The site on the putative polyhydroxyalkanoic acid system protein from Chromatiaceae posed a problem of mixed chemistry. Greasy leucine and phenylalanine side chains lay beside glycine-containing loops and charged arginines, and covering such a surface means displacing water from polar and nonpolar groups alike. All structures and binding outcomes here were computed, not measured.

Target sequence: MSRIHFTRRHRLGVDEARVRISEVAQRLEREFHVACRWQGNRLSFKRSGVSGRIDVGEDAVTLDVHLGLFLLPMRQTIANRIDDKLTHVLS

Starting design, a 90-residue minibinder with four helices: NEEEERELLREYKRLFLELRRELERGGKEEVLKYILKLIKIIFQMAQQQGQEQEELEEVSESFQEFQQLPQSEQIEIAIEDSEIMKAILA

Structure prediction before any mutation:
């Protein structure tokens, strides 16, 4: 039940934000070997040890991530890495 | 305290990176030894932060789920998750 949860605002509108978040999804797939899938404006990602979603709205995105046992100690590091990627693409 | 927590995390990172090397050298038995060391450190860190029972409870629940898995799956999870650790540290 470990969770990373945060919201980041943007001024892109949902369509452009989806494009930017798709860039994050491609990087997550390459770097972490997660499987990413869109369902409407929700990007889901999953692999052993890490699963979660990014919900894309008109003026914000919301991140929820669950971590497995071995990655619990890295919670803050993982959160910072994802936040940096989101901030970069949404600016 | 914060410094002791940083030292435990540093040791955790070091051991987790060694896990990948030990699989290549010593196979599954050596990996299981390192898994036990990693789990001990996870609980130590949770106990230092664990003036808040919520964190210790979280680790305990995750460990109980892990403990129910066959050893072959436990090893696979540790190896797969070490790939994430390597990516984080790169």
């Amino acid at each position: 039940m470990s969770r990373i949860h945060f919201t980041r605002r943007h001024r892109l509108g949902v369509d452009e934000a989806r494009v930017r978040i798709s860039e994050v999804a491609q990087r997550l797939e390459r770097e972490f070997h997660v499987a990413c899938r869109w369902q409407g404006n929700r990007l889901s990602f999953k692999r052993s040890g890490v699963s979660g979603r990014i919900d894309v709205g008109e003026d914000a995105v919301t991140l929820d991530v669950h971590l497995g046992l071995f990655l619990l100690p890295m919670r803050q590091t993982i959160a910072n890495r994802i936040d940096d990627k989101l901030t970069h693409v949404l600016s | 305290n914060e410094e002791e927590e940083r030292e435990l995390l540093r040791e955790y990172k070091r051991l987790f990176l060694e896990l990948r090397r030990e699989l290549e050298r010593g196979g599954k038995e050596e990996v299981l030894k390192y898994i036990l060391k990693l789990i001990k450190i996870i609980f130590q860190m949770a106990q230092q932060q664990g003036q808040e029972q919520e964190e210790l409870e979280e680790v305990s629940e995750s460990f109980q789920e892990f403990q129910q898995l066959p050893q072959s799956e436990q090893i696979e999870i540790a190896i797969e998750d070490s790939e994430i650790m390597k990516a984080i540290l790169a």

Each variant was made from, and compared with, the working design, meaning the best so far. Residues belong to the binder unless marked as the target's.

## Variant 1

Entry F16L, I77V — predicted effect: unfavorable for binding. F16 in helix 1 had rested against target F70, whereas leucine made no lasting contact. V77 in helix 4 still reached that ring. Thinner packing around it may have been the cost, and the starting design was kept.

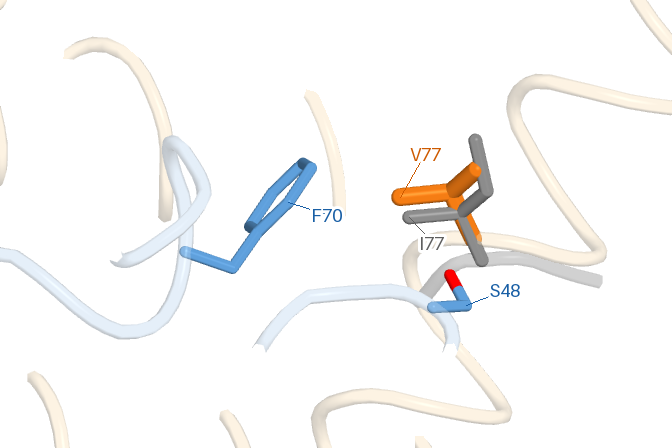
I77V near target S48 and F70, with the old side chain gray, the new one orange and target residues blue. In every panel, a dashed line is a polar contact in that particular model; some don't hold up in repeat predictions, and the text doesn't count them.

## Variant 2

The takeaway for L38F with E55D: predicted binding deteriorated sharply. L38 in helix 2 had touched target F70, and E55 in helix 3 had formed a salt bridge with target R75. The variant could not be placed reliably on the target, so no new contacts could explain the loss.

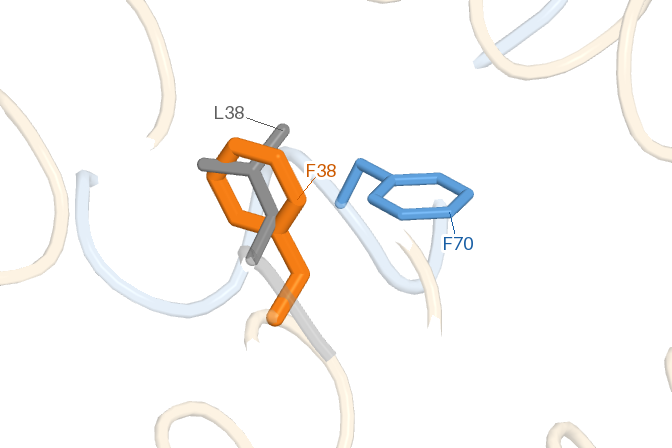
L38F beside target F70.

## Variant 3

Under E58W and D81I, modelled binding was roughly preserved. In helix 3, W58 gave up a salt bridge to target R75 and added packing against target G68 and L69. In helix 4, I81 traded a hydrogen bond to target S48 for contact with target F70 and L71. Gains and losses apparently balanced, and neither change was kept.

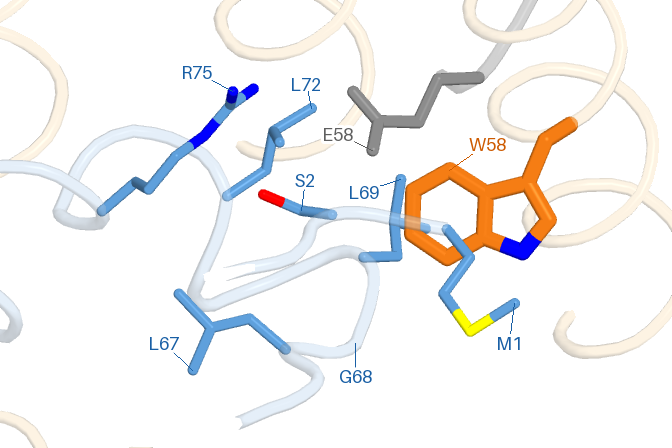
E58W with target M1, G68, L69 and R75.

## Variant 4

Entry D81E, I88L — predicted effect: favorable for binding. Both sat in helix 4. Where aspartate had bonded to target S48, the longer glutamate lay along target G49, G68 and F70 and hydrogen-bonded to the backbone of target F70. L88 retained contact with target I78 and added target F32 and M74. Either closer fit could have helped, and both changes entered the working design.

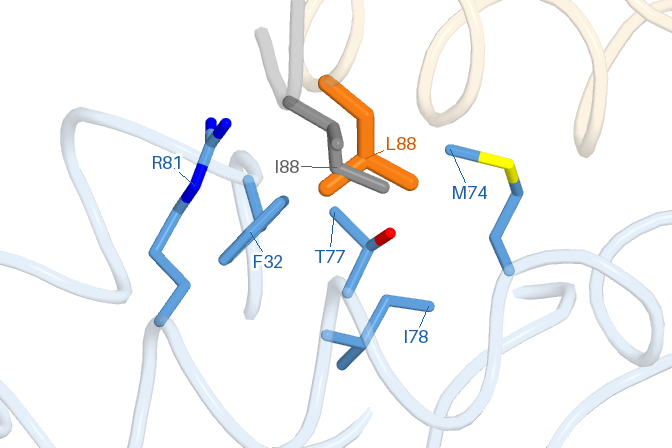
I88L among target F32, M74, I78 and R81.

## Variant 5

The takeaway for M45L with S62M: computed binding improved. Position 45 in helix 2 met target P73 before and after. In helix 3, S62 had touched only target L69, while methionine also reached target S2, G68 and L72. Its flexible, nonpolar chain plausibly filled empty space, although it was not tested alone. Both changes were carried forward.

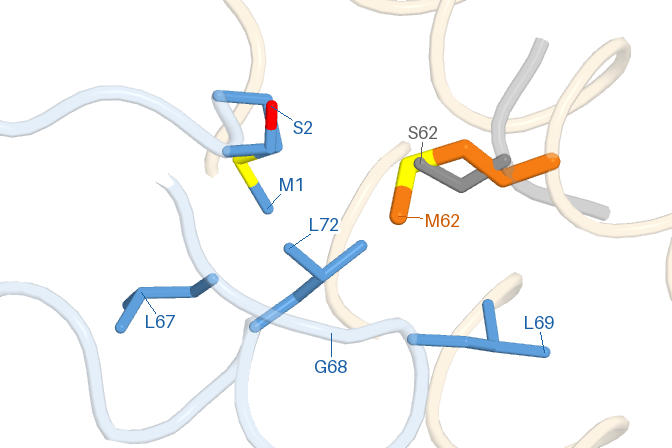
S62M with target S2, G68, L69 and L72.

## Variant 6

Under E81Y and E83R, predicted binding was severely impaired. Y81 still touched target F70 and L71 but lost the backbone hydrogen bond and both glycine contacts. Nearby in helix 4, E83 had only grazed target R47, and arginine now put a like charge beside it. Lost bonding and repulsion probably both contributed.

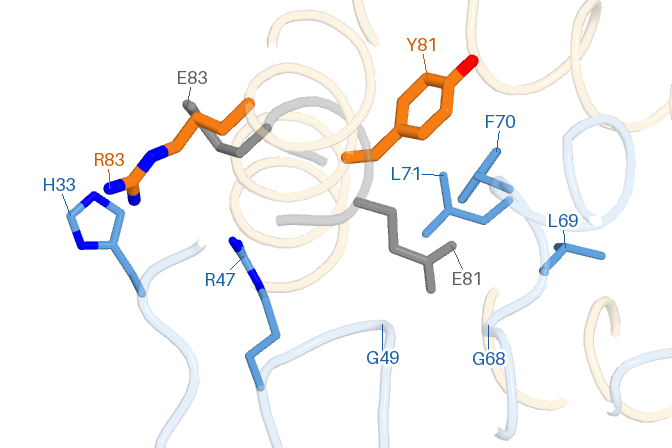
E81Y and E83R near target R47, G49, G68, F70 and L71.

## Variant 7

Entry E83Q, I84Y — predicted effect: strongly unfavorable for binding. I84 in helix 4 had nestled among target F32, R47, G49, V50 and L71. Tyrosine lost target F32 and bonded to the backbone of target S48. Q83 gained a hydrogen bond to target R47, while E80 lost its backbone bond to that residue. The new bonds apparently could not offset a poorer fit.

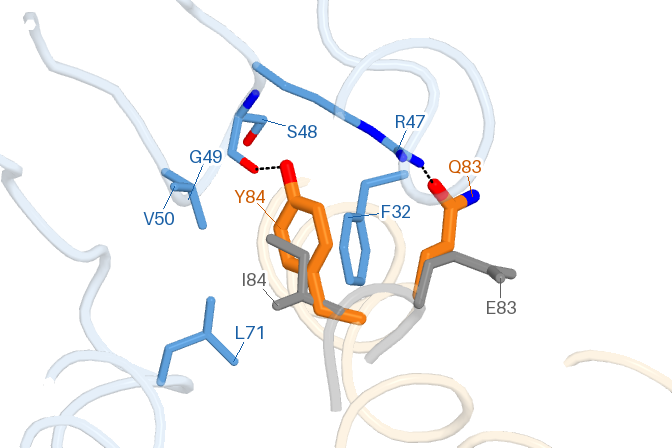
I84Y and E83Q with target F32, R47, S48 and V50.

## Variant 8

The takeaway for I35L with A87S: modelled binding deteriorated. Position 35 in helix 2 stayed against target F70. Near the end of helix 4, A87 had made a backbone hydrogen bond to target R81, whereas serine bonded to the backbone of target E31. That may have been a poor exchange, though the altered branching at 35 could also have mattered.

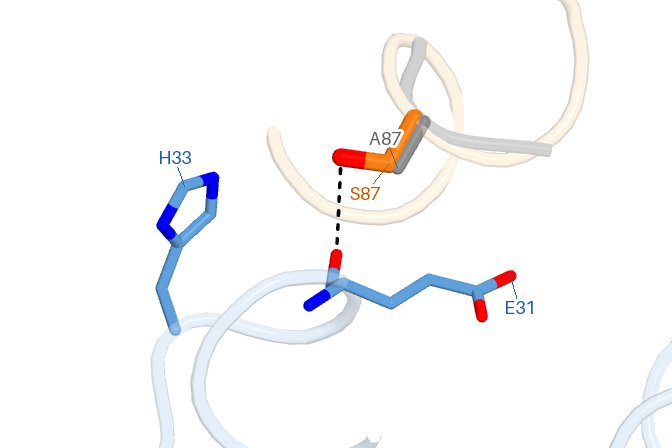
A87S near target E31 and H33.

## Variant 9

Under the binder changes L69K and I84L, computed binding was impaired. The binder's position 69, in a loop, had no persistent target contact in either form. L84 held target F32, V50 and L71 but lost target R47 and G49, suggesting that isoleucine's shape mattered as well as its greasiness.

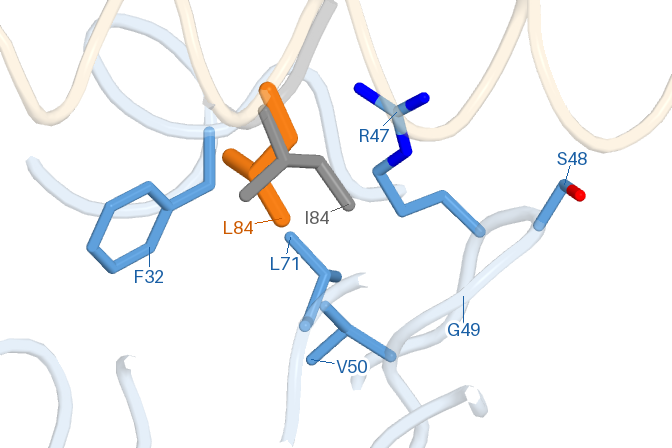
I84L among target F32, R47, G49, V50 and L71.

## Variant 10

Entry A87L, L88S — predicted effect: unfavorable for binding. L87 kept its backbone bond and gained contact with target F32. L88, however, had pressed against target F32, M74, I78 and R81, and serine scarcely reached that surface. Uncovering this largely nonpolar patch was the likelier cause.

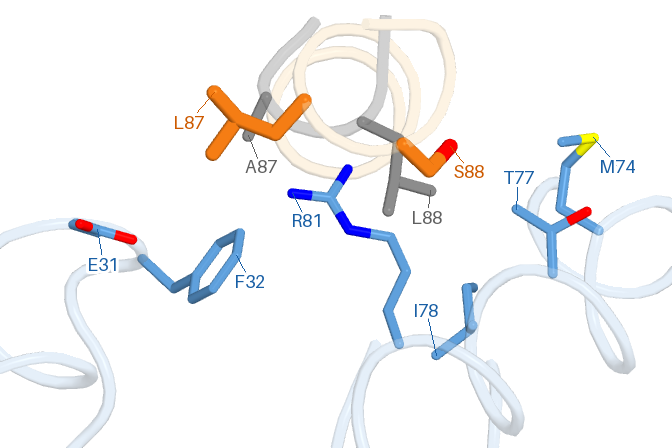
L88S and A87L with target F32, M74, I78 and R81.

## Variant 11

The takeaway for I42V with E81V: predicted binding deteriorated. I42 in helix 2 had spanned target L69, F70, L72 and P73, of which valine reached only the last. V81 lost the glycine contacts and the hydrogen bond to the backbone of target F70. Both valines seemed too short, but their effects could not be separated.

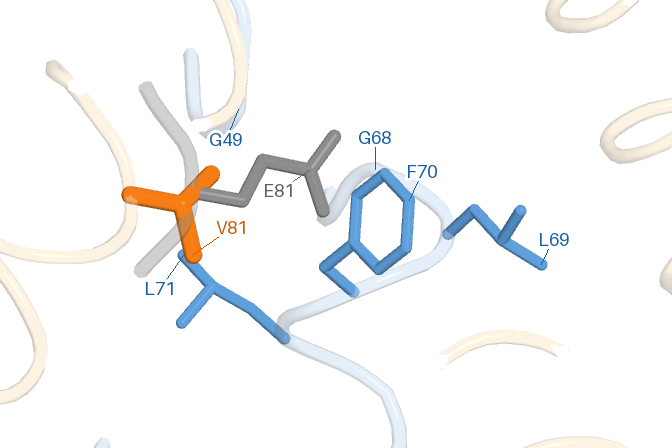
E81V near target G49, G68, F70 and L71.

## Variant 12

Under F66V and I84L, modelled binding was greatly impaired. F66 in helix 3 had covered target L69 and F70, and valine touched only the former. L84 again lost target R47 and G49. The drop exceeded that of variant 9, suggesting that the smaller residue at 66 was costly in this particular pairing.

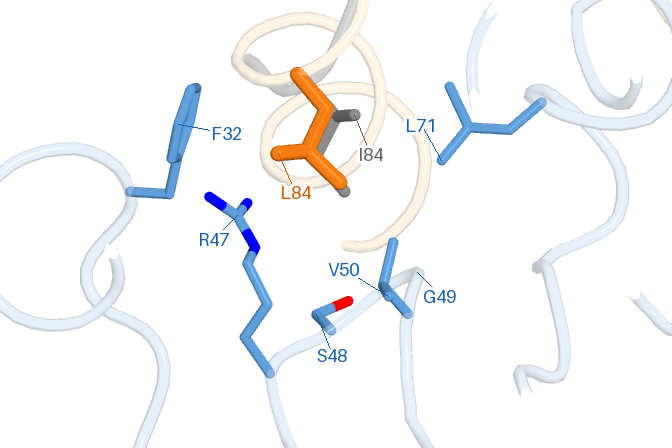
I84L with target F32, R47, G49, V50 and L71.

## Variant 13

Entry V59L, E81W — predicted effect: about neutral for binding. V59 in helix 3 had contacted target M1 and L72, while leucine only brushed the target. W81 lost the glycine contacts but, unlike tyrosine or valine, kept a hydrogen bond to the backbone of target F70. That might explain why its bulk was tolerated. The working design stayed unchanged.

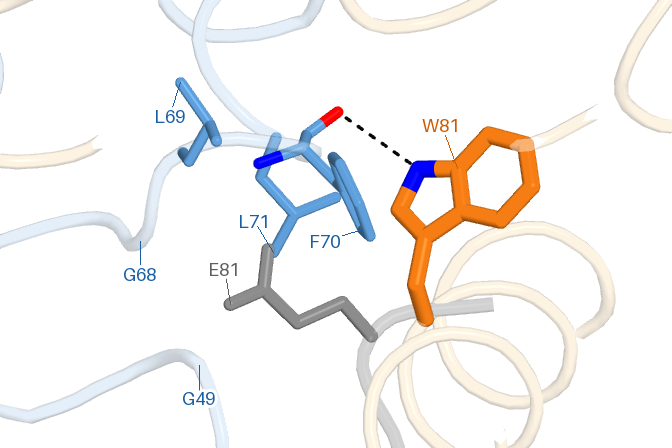
E81W beside target G49, G68, F70 and L71.

## Variant 14

The takeaway for F66I with A87S: computed binding deteriorated. I66 kept target L69 but lost target F70, and S87 again exchanged the bond to target R81 for one to target E31. Both variants carrying this serine had fared worse, which cast suspicion on it without isolating it.

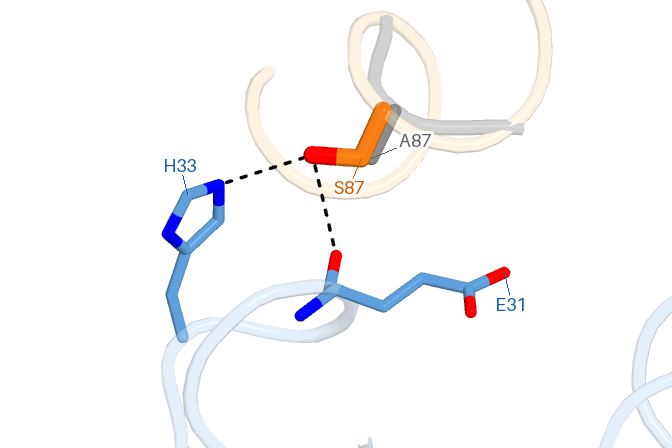
A87S with target E31 and H33.

## Variant 15

Under E81Q and M85S, predicted binding was severely impaired. Q81 preserved the backbone hydrogen bond and most of glutamate's packing. M85 in helix 4 had leaned on target M74, which serine hardly touched, and A87 lost its bond to target R81. Removing nonpolar bulk at 85 may have unsettled the helix, although the lost charge at 81 remained a possible cause.

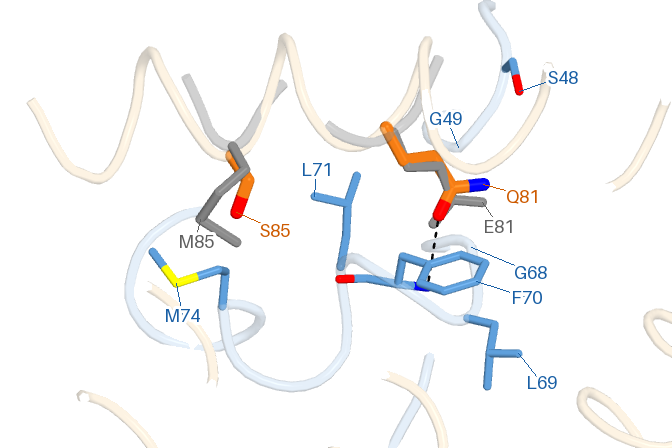
E81Q and M85S near target G49, G68, F70, L71 and M74.

## Variant 16

Entry L38A, F66V — predicted effect: roughly neutral for binding. A38 still touched target F70, while V66 again lost it. A new salt bridge from E83 to target R47 may have compensated. The ring at 66 thus appeared dispensable in some settings, but neither change was adopted.

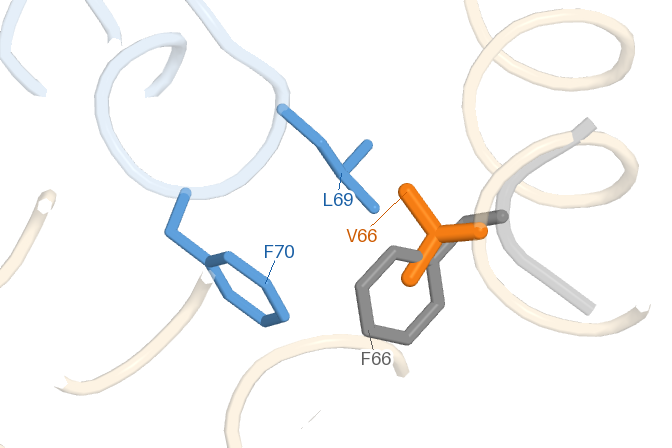
F66V beside target L69 and F70.

## Variant 17

The takeaway for I35L with E80R: modelled binding deteriorated. L35 remained against target F70. In helix 4, R80 kept the backbone bond to target R47 but replaced a salt bridge with two neighboring positive charges. Repulsion was a reasonable explanation, though I35L had also been part of an earlier loss.

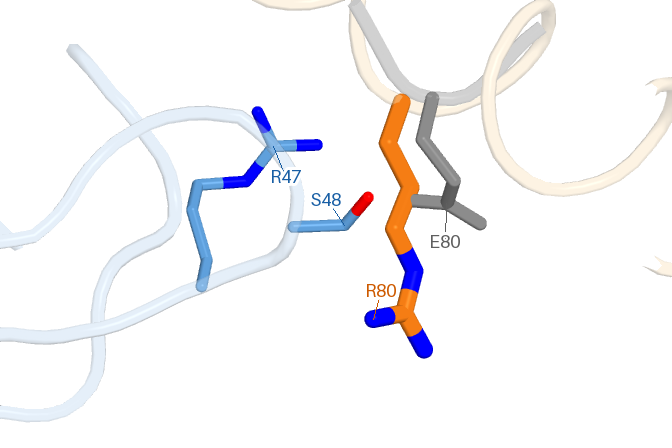
E80R with target R47 and S48.

## Variant 18

Under F63A and M85F, computed binding was improved. Position 63 in helix 3 only skimmed target L69 in either form, and F85 gave up methionine's contact with target M74 for a glancing one with target L71. The contacts did not explain the gain. Both changes joined the working design.

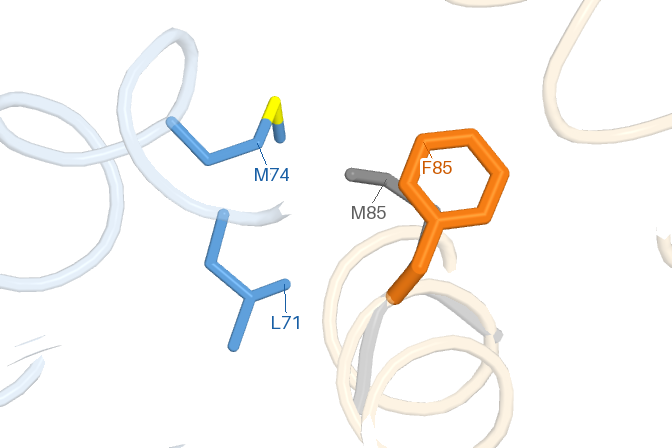
M85F near target L71 and M74.

## Variant 19

Entry E29R, L56I — predicted effect: unfavorable for binding. Neither position 29 in helix 2 nor 56 in helix 3 consistently touched the target, before or after. Contacts elsewhere shifted both ways, with L88 losing target F32 and F85 gaining target M74, leaving no clear explanation.

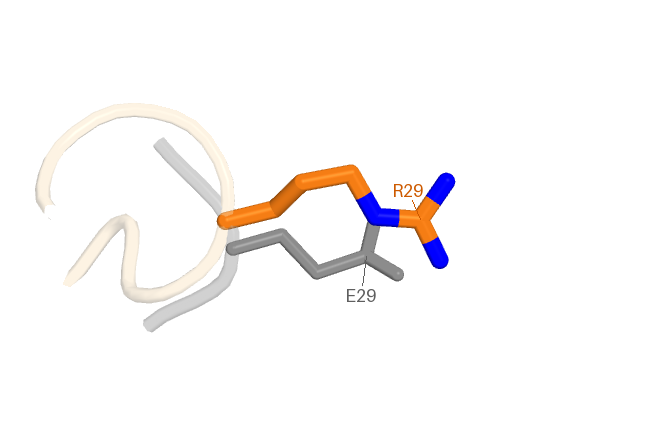
E29R, with no target residue close enough to be drawn.

## The final design

The best design was variant 18, which carried M45L, S62M, F63A, D81E, M85F and I88L. Its interface was modelled with confidence, and its predicted binding was far better than the starting design's.

Final sequence: NEEEERELLREYKRLFLELRRELERGGKEEVLKYILKLIKIIFQLAQQQGQEQEELEEVSEMAQEFQQLPQSEQIEIAIEESEIFKALLA

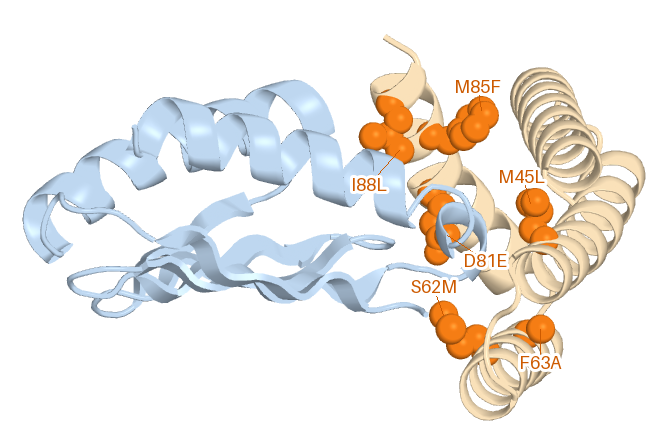
The final complex, with the target pale blue, the binder pale orange and side chains that differ from the start as orange spheres.

## What the target favored

The predictions favored a nonpolar cradle around target F70, built from F16, I35, L38, I39, I42 and F66, with Y12 bonding to that residue's backbone. Beside it, they favored a long, flexible methionine at 62 across target L69 and L72, with L45 against target P73.

Along helix 4, they favored an acid at 80 facing target R47, and a side chain at 81 able to hydrogen-bond to the backbone of target F70, as glutamate did. Isoleucine at 84, alanine at 87 and leucine at 88 suited the surface around target F32, while position 85 did best as a large nonpolar residue.

The predictions argued against positive charges near target R47, tyrosine or leucine at 84, serine at 85, 87 or 88, and most reshaping of the cradle. Because every variant carried two changes, each of these single-position preferences remained an inference.